Client: The feature that stands out on this target is a glutamine near the end of a helix, with several CDR2 residues of my nanobody gathered around it. The target is hydroxymyristoyl-ACP dehydratase from the Terrabacteria group, an enzyme of bacterial fatty acid synthesis.
Target sequence: MNLFPLERITTIDPGKKAQAWQNVPHTLSFFSTHFPRFPVVPGVLLLGNFAELAAWLLNEQTGQQWKLAGAERVRFMHFVKPGDQMEVAVELKKLSVESALLSGTIQVAGKVVVTARQIRLFPIGKGVDS
Starting nanobody: EVQLVESGGGLVQAGGSLRLFCAASGFTVRSYFMAWLRQAPGKRREWVALIGRFGVKSYADSVKDRFTISRDNAKNTVSLQMNSLKPEDTAIYFCARRDPSGRLLWGQGTQVTVSS
What am I looking at?

Consultant: That glutamine is the target's Q61, counting straight along each chain as shown. The binder's R53, F54 and V56, all in CDR2, rest on it. Nearby, L50 lies against strand residues L95 and S96, while CDR3 supplies R98 at Q64 and L104 at V128. The structures are computed models, and every effect on binding quoted here is a computed interface score, not a laboratory measurement. Whether any of these designs really binds is unknown.

Client: Take G52T/V56I/R103G first: two mutations in CDR2, one in CDR3. How does that variant compare?

Consultant: Predicted binding is improved, so all three mutations carry into the parent. G52 only grazes Q61, whereas T52 rests on it and hydrogen-bonds to it, probably because threonine has a side chain to offer and glycine has none. I56 keeps V56's contacts with K16 and Q61 and adds G15. Position 103 has no lasting target contact either way. The three changes came together, so none can claim the gain.

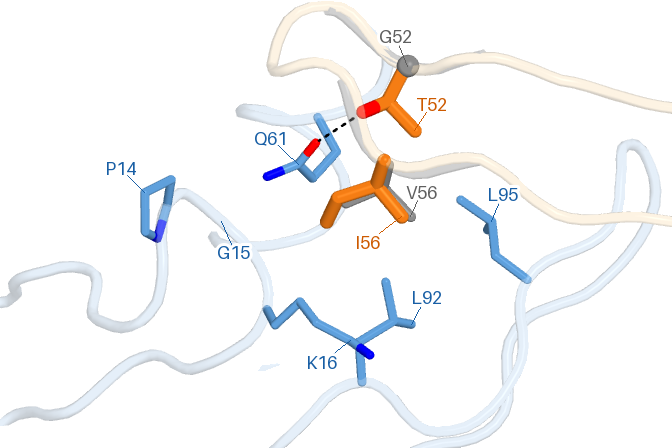
Close-up of G52T and V56I beside target residues G15, K16 and Q61, with the old side chains gray, the new ones orange and the target blue. Here and below, any dashes link polar atoms that lie close in one sampled model; only those that persist from model to model count as bonds in the text.

Client: Next, R53M/F54L/I56K/R98K, which alters three neighbours in CDR2 and one CDR3 arginine.

Consultant: This variant scores far below the parent in silico, and the parent stands. R53 pairs backbone to backbone with Q61, F54 covers E60 and Q61, I56 sits on G15, K16 and Q61, and R98 bonds to Q64. The model gives no reliable placement for the variant, so its new contacts can't be read. One possible factor is that K56 would bring a positive charge close to K16, also positive.

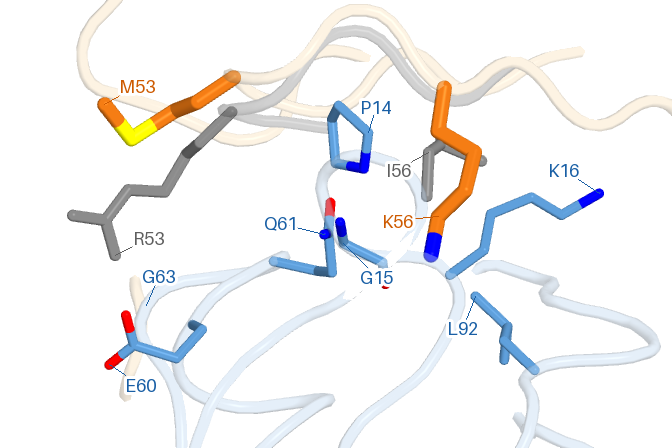
R53M and I56K laid onto the earlier design's pose, near target residues K16, E60 and Q61.

Client: What about F33M alone, in CDR1?

Consultant: It outperforms the parent in silico, and M33 is carried forward. F33 rests on T62, and so does M33. The listed contact is the same, so it doesn't explain the gain; methionine's slimmer, more flexible side chain may simply fit better.

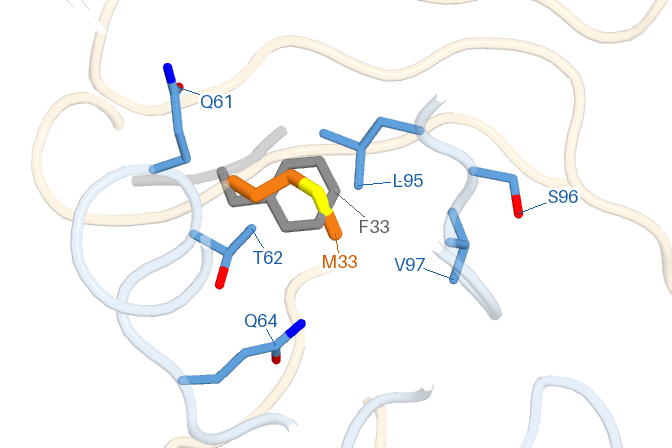
Close-up of F33M near target residues T62 and V97.

Client: R53F/F54V/D99L puts hydrophobic side chains at two CDR2 positions and one in CDR3. Does that help?

Consultant: No, it is expected to reduce affinity severely, and the parent is kept. R53's side chain bonds to the backbone of E60, F54 spans G15, E60 and Q61, and D99 lightly touches Q64. Again the variant has no trustworthy pose. Phenylalanine can't replace arginine's polar bond to E60, which may contribute, but the three mutations can't be separated.

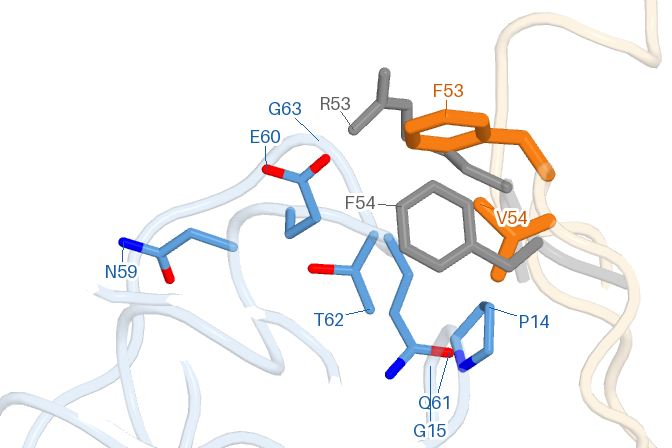
Close-up of R53F and F54V beside target residues G15, E60 and Q61.

Client: And A35S/P100E, one mutation in CDR1 and one in CDR3?

Consultant: Predicted binding is unchanged, so the parent stays. A35 touches V97 only lightly, and S35 does the same. P100 brushes G63, a contact E100 lacks. Both positions look peripheral here, which would fit the flat result.

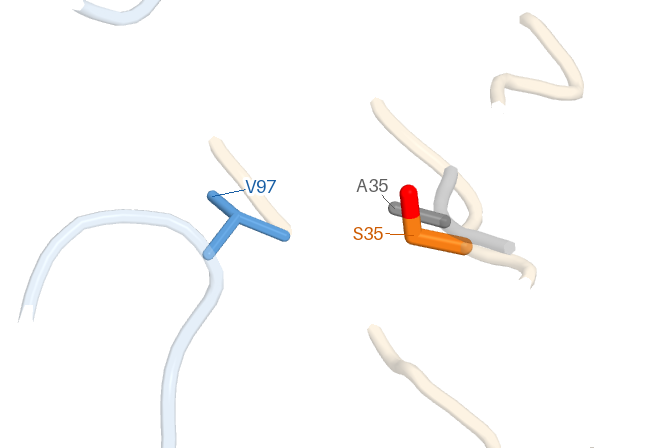
Close-up of A35S near target residue V97.

Client: Would a bigger side chain at that CDR1 position do more? I mean A35L.

Consultant: It scores level with the parent, which remains in place. L35 has no more than A35's slight contact with V97. In the model, L50 loses its hold on L95 and V97, and the backbone pairing of G102 with K126 disappears. Those losses would suggest a penalty, so the contacts don't account for the neutral score.

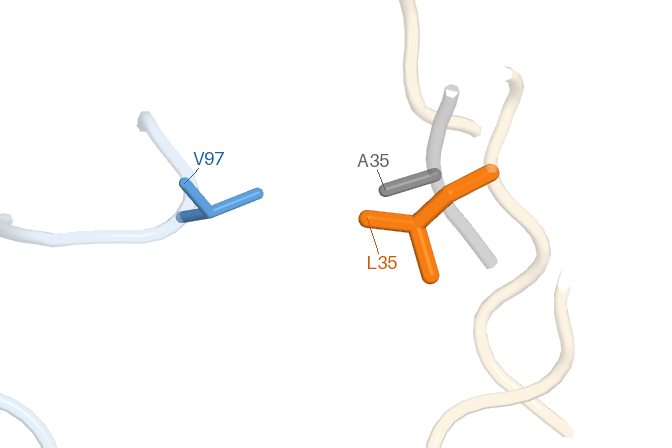
Close-up of A35L near target residue V97.

Client: Then L50F, in CDR2, facing the strand?

Consultant: Predicted binding is greatly reduced, and L50 is retained. Both leucine and phenylalanine lie against L95, S96 and V97, so the direct contacts look equivalent. Around them, W47 moves off S96 onto V128, and G102 loses its pairing with K126. The bulkier ring may be a poor fit in this spot.

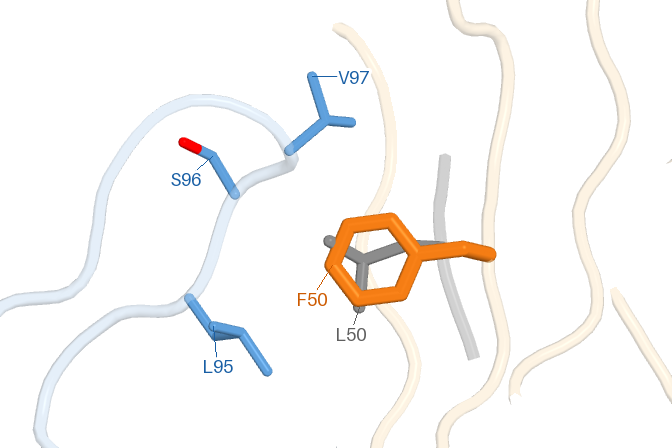
Close-up of L50F against target residues L95, S96 and V97.

Client: Y32F/R53P/P100K/L104R is a broader change across all three CDRs.

Consultant: It falls far below the parent in predicted binding and is not adopted. P53 still touches Q61 but loses R53's backbone pairing there and its bond to E60; proline has no backbone N–H to donate, a likely handicap. R104 exchanges L104's contact with V128 for a salt bridge to the target's E98. K100 sits more firmly on G63, and F32 loses Y32's faint touch on T62. The new salt bridge evidently doesn't rescue the combination.

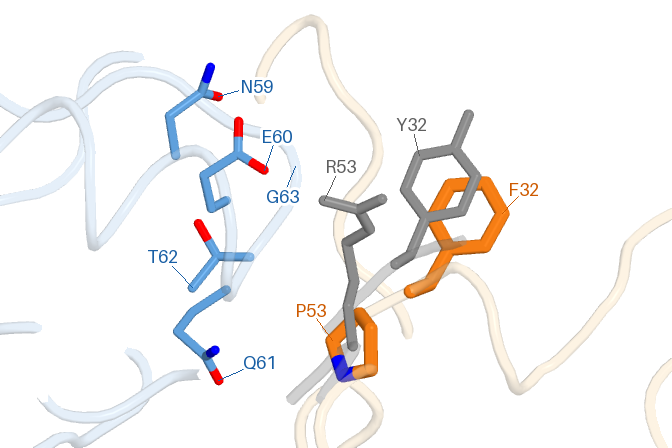
Close-up of Y32F and R53P near target residues E60, Q61 and T62.

Client: How does T52N/R53G/P100K fare?

Consultant: Much worse in the predictions, so the parent holds. T52 bonds to Q61, R53 engages E60, Q61 and T62, and P100 just reaches G63. The model doesn't settle on a dependable pose for the variant. Glycine removes the whole arginine side chain, a plausible part of the loss, though N52 and K100 changed too.

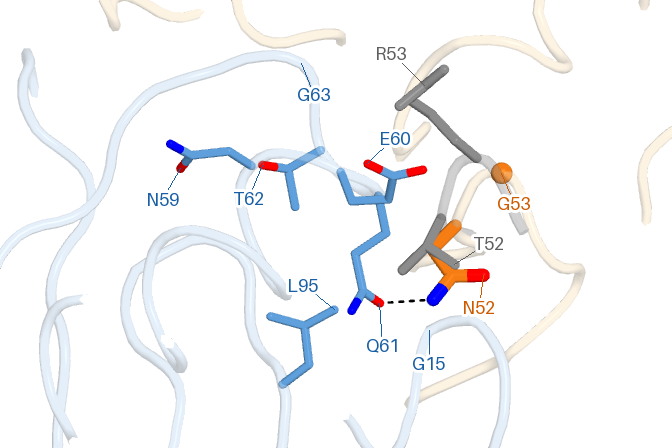
Close-up of T52N and R53G near target residues E60, Q61 and T62.

Client: If phenylalanine is too much at position 50, is L50M gentler?

Consultant: It is also expected to reduce affinity by a large margin, and leucine stays. M50 keeps the contacts with L95, S96 and V97, but R98 and G102 both lose hydrogen bonds to K126. G102's bond also vanishes in A35L without a penalty, so that loss alone is a weak explanation. Leucine's particular shape seems to matter here.

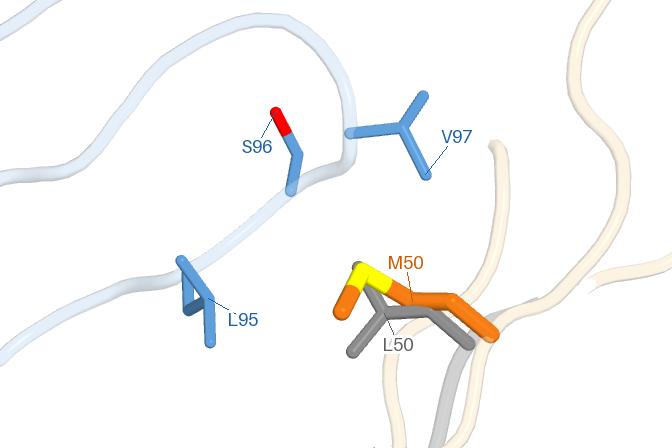
Close-up of L50M against target residues L95, S96 and V97.

Client: T52G/I56V/G103R would return three positions to their starting residues. Does the parent need them?

Consultant: Apparently so, as a set: the variant underperforms in silico and the parent is unchanged. G52 drops T52's hydrogen bond and falls back to a light touch on Q61, probably for want of a side chain. V56 keeps K16 and Q61, and R103 only skims G125. R53 and F54 gain backbone bonds to Q61, yet the score still drops.

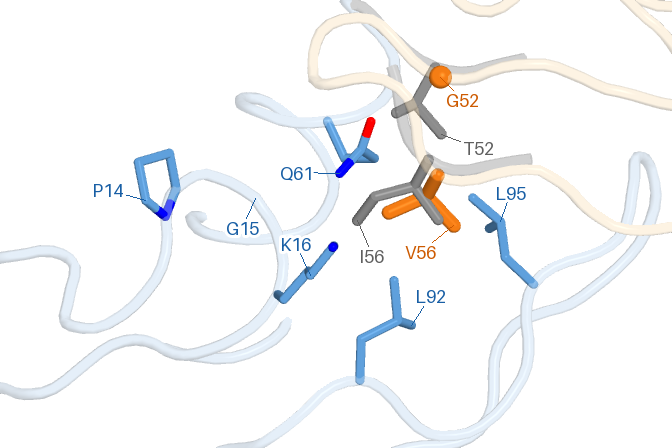
Close-up of T52G and I56V beside target residues K16 and Q61.

Client: Y32I/L104Y pairs a CDR1 mutation with one in CDR3. What happens?

Consultant: Predicted binding is improved, and both mutations join the parent. L104 rests on V128; Y104 covers G127 as well and bonds to the backbone of V97. Tyrosine combines an aromatic face with a polar hydroxyl, which may suit this mixed patch. I32 makes only slight contact with T62 and G63. Its share of the gain is unresolved.

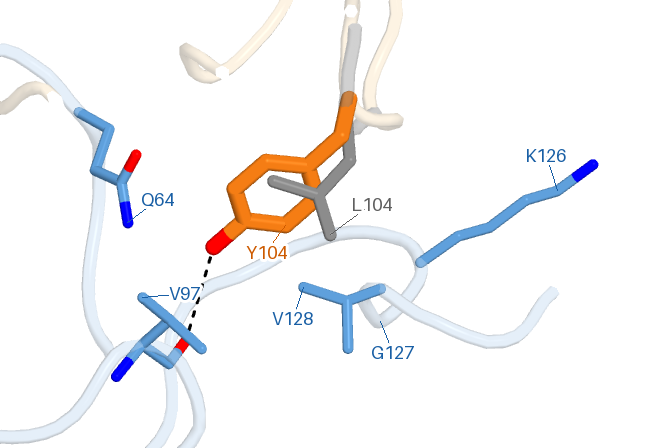
Close-up of L104Y near target residues V97, G127 and V128.

Client: Can an acid hold that CDR3 position, as in Y104E?

Consultant: It scores below the parent, so Y104 remains. E104 has no lasting target contact, giving up V97, G127 and V128. Framework residues L37, R44 and R45 also lose contacts at V128 and D129. A charged side chain is probably ill suited to the nonpolar surface of V128.

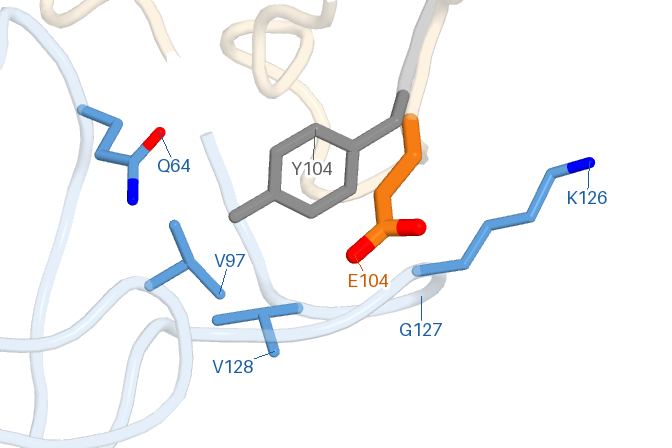
Close-up of Y104E near target residues V97, G127 and V128.

Client: F54Y/I56W/R98A/S101D enlarges CDR2 and removes an arginine from CDR3. Is that a good trade?

Consultant: In the predictions, yes: it scores above the parent, and all four mutations are carried forward. Y54 keeps F54's contacts, adds T11 and bonds to E60, plausibly through its added hydroxyl. W56 leaves Q61 but reaches L92, K93 and L95 while holding K16. A98 keeps Q64 but loses R98's bonds to I124 and K126. D101 gains contact and backbone pairing with K126. The individual contributions are unknown.

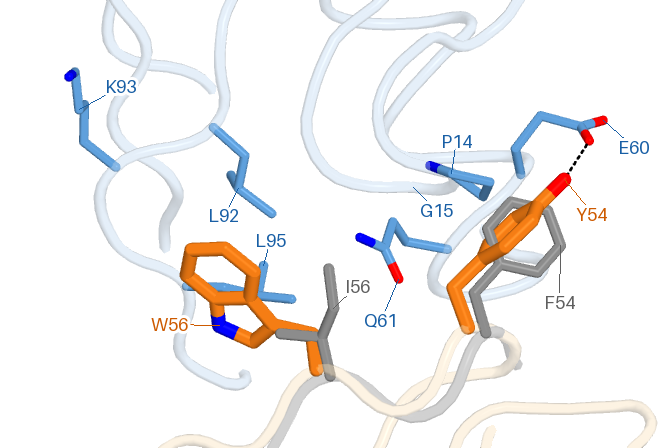
Close-up of F54Y and I56W near target residues E60, K16, L92 and L95.

Client: Is the tryptophan essential? Consider W56I/K57T/D99E.

Consultant: Predicted affinity is essentially the same, so the parent stays. I56 retains K16 but gives up L92, K93 and L95, and Y54 loses T11. Position 57 has no steady contact in either form, and E99 keeps D99's backbone bond to Q64. The wider contact of tryptophan therefore shows no clear advantage, though the companion mutations could mask one.

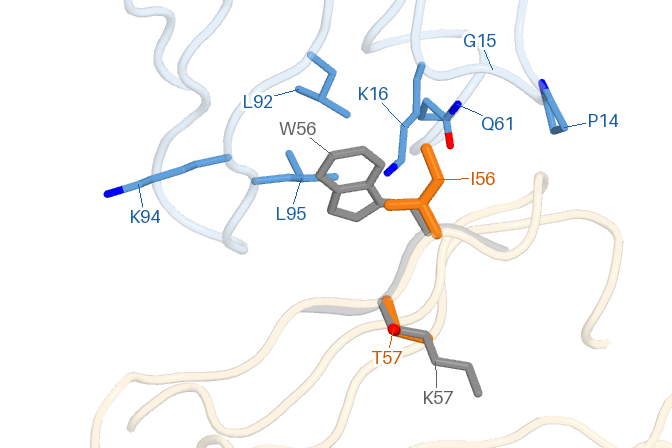
Close-up of W56I and K57T near target residues K16, L92 and L95.

Client: Since E60 is acidic, would Y54K be stronger?

Consultant: No, predicted binding is reduced, and Y54 is kept. K54 does form a salt bridge with E60 and still rests on G15 and Q61, but it loses T11 and P14. Lysine lacks an aromatic ring to cover those neighbours, which may outweigh the added charge pairing.

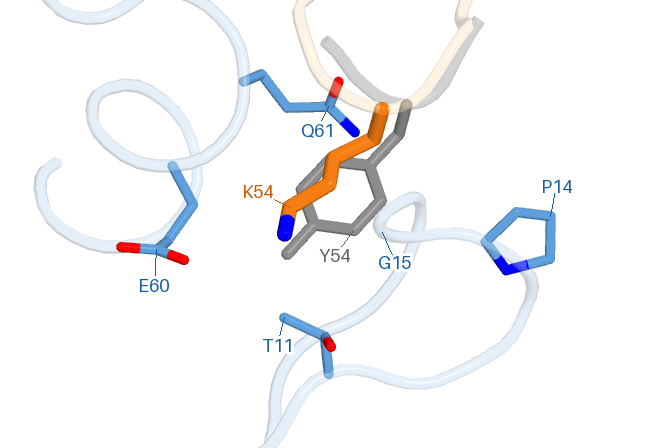
Close-up of Y54K near target residues T11, P14, E60 and Q61.

Client: Which design comes out on top?

Consultant: The parent that carries Y54, W56, A98 and D101. It scores far above the starting nanobody in silico, and its modelled interface is confident.
Best design: EVQLVESGGGLVQAGGSLRLFCAASGFTVRSIMMAWLRQAPGKRREWVALITRYGWKSYADSVKDRFTISRDNAKNTVSLQMNSLKPEDTAIYFCARADPDGGYLWGQGTQVTVSS

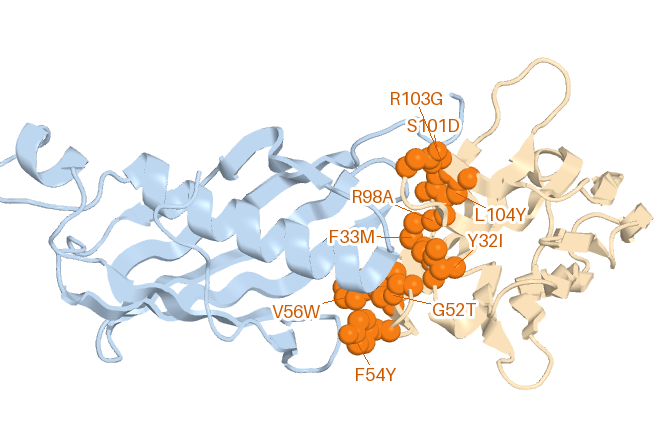
The whole complex, with the target pale blue, the nanobody pale orange and the side chains that differ from the start shown as orange spheres.

Client: So what does this target want from a binder?

Consultant: The predictions favor a CDR2 built around Q61 and E60. Keep arginine at 53: methionine, phenylalanine, proline and glycine all appear in variants that score far worse, though always with other mutations. Threonine at 52 looks useful for reaching Q61, with the same caution. At 54, favor an aromatic side chain, tyrosine in the best design; lysine alone lowers the score despite its salt bridge.

Against the strand at L95 and S96, leucine at 50 is the clearest requirement, since phenylalanine and methionine each fail badly in the predictions as single mutations. At 56, a hydrophobic side chain is favored. Isoleucine and tryptophan both appear in good designs, while lysine appears only in a poor one.

In CDR1, methionine at 33 is preferred to phenylalanine, while 35 tolerates serine or leucine. In CDR3, tyrosine at 104 suits V97, G127 and V128; avoid glutamate there, and be wary of arginine. Alanine at 98 and aspartate at 101 belong to the best design, but their separate value is untested. Above all, a new salt bridge is no guarantee of a better score: here, keeping well-matched contacts counts for more.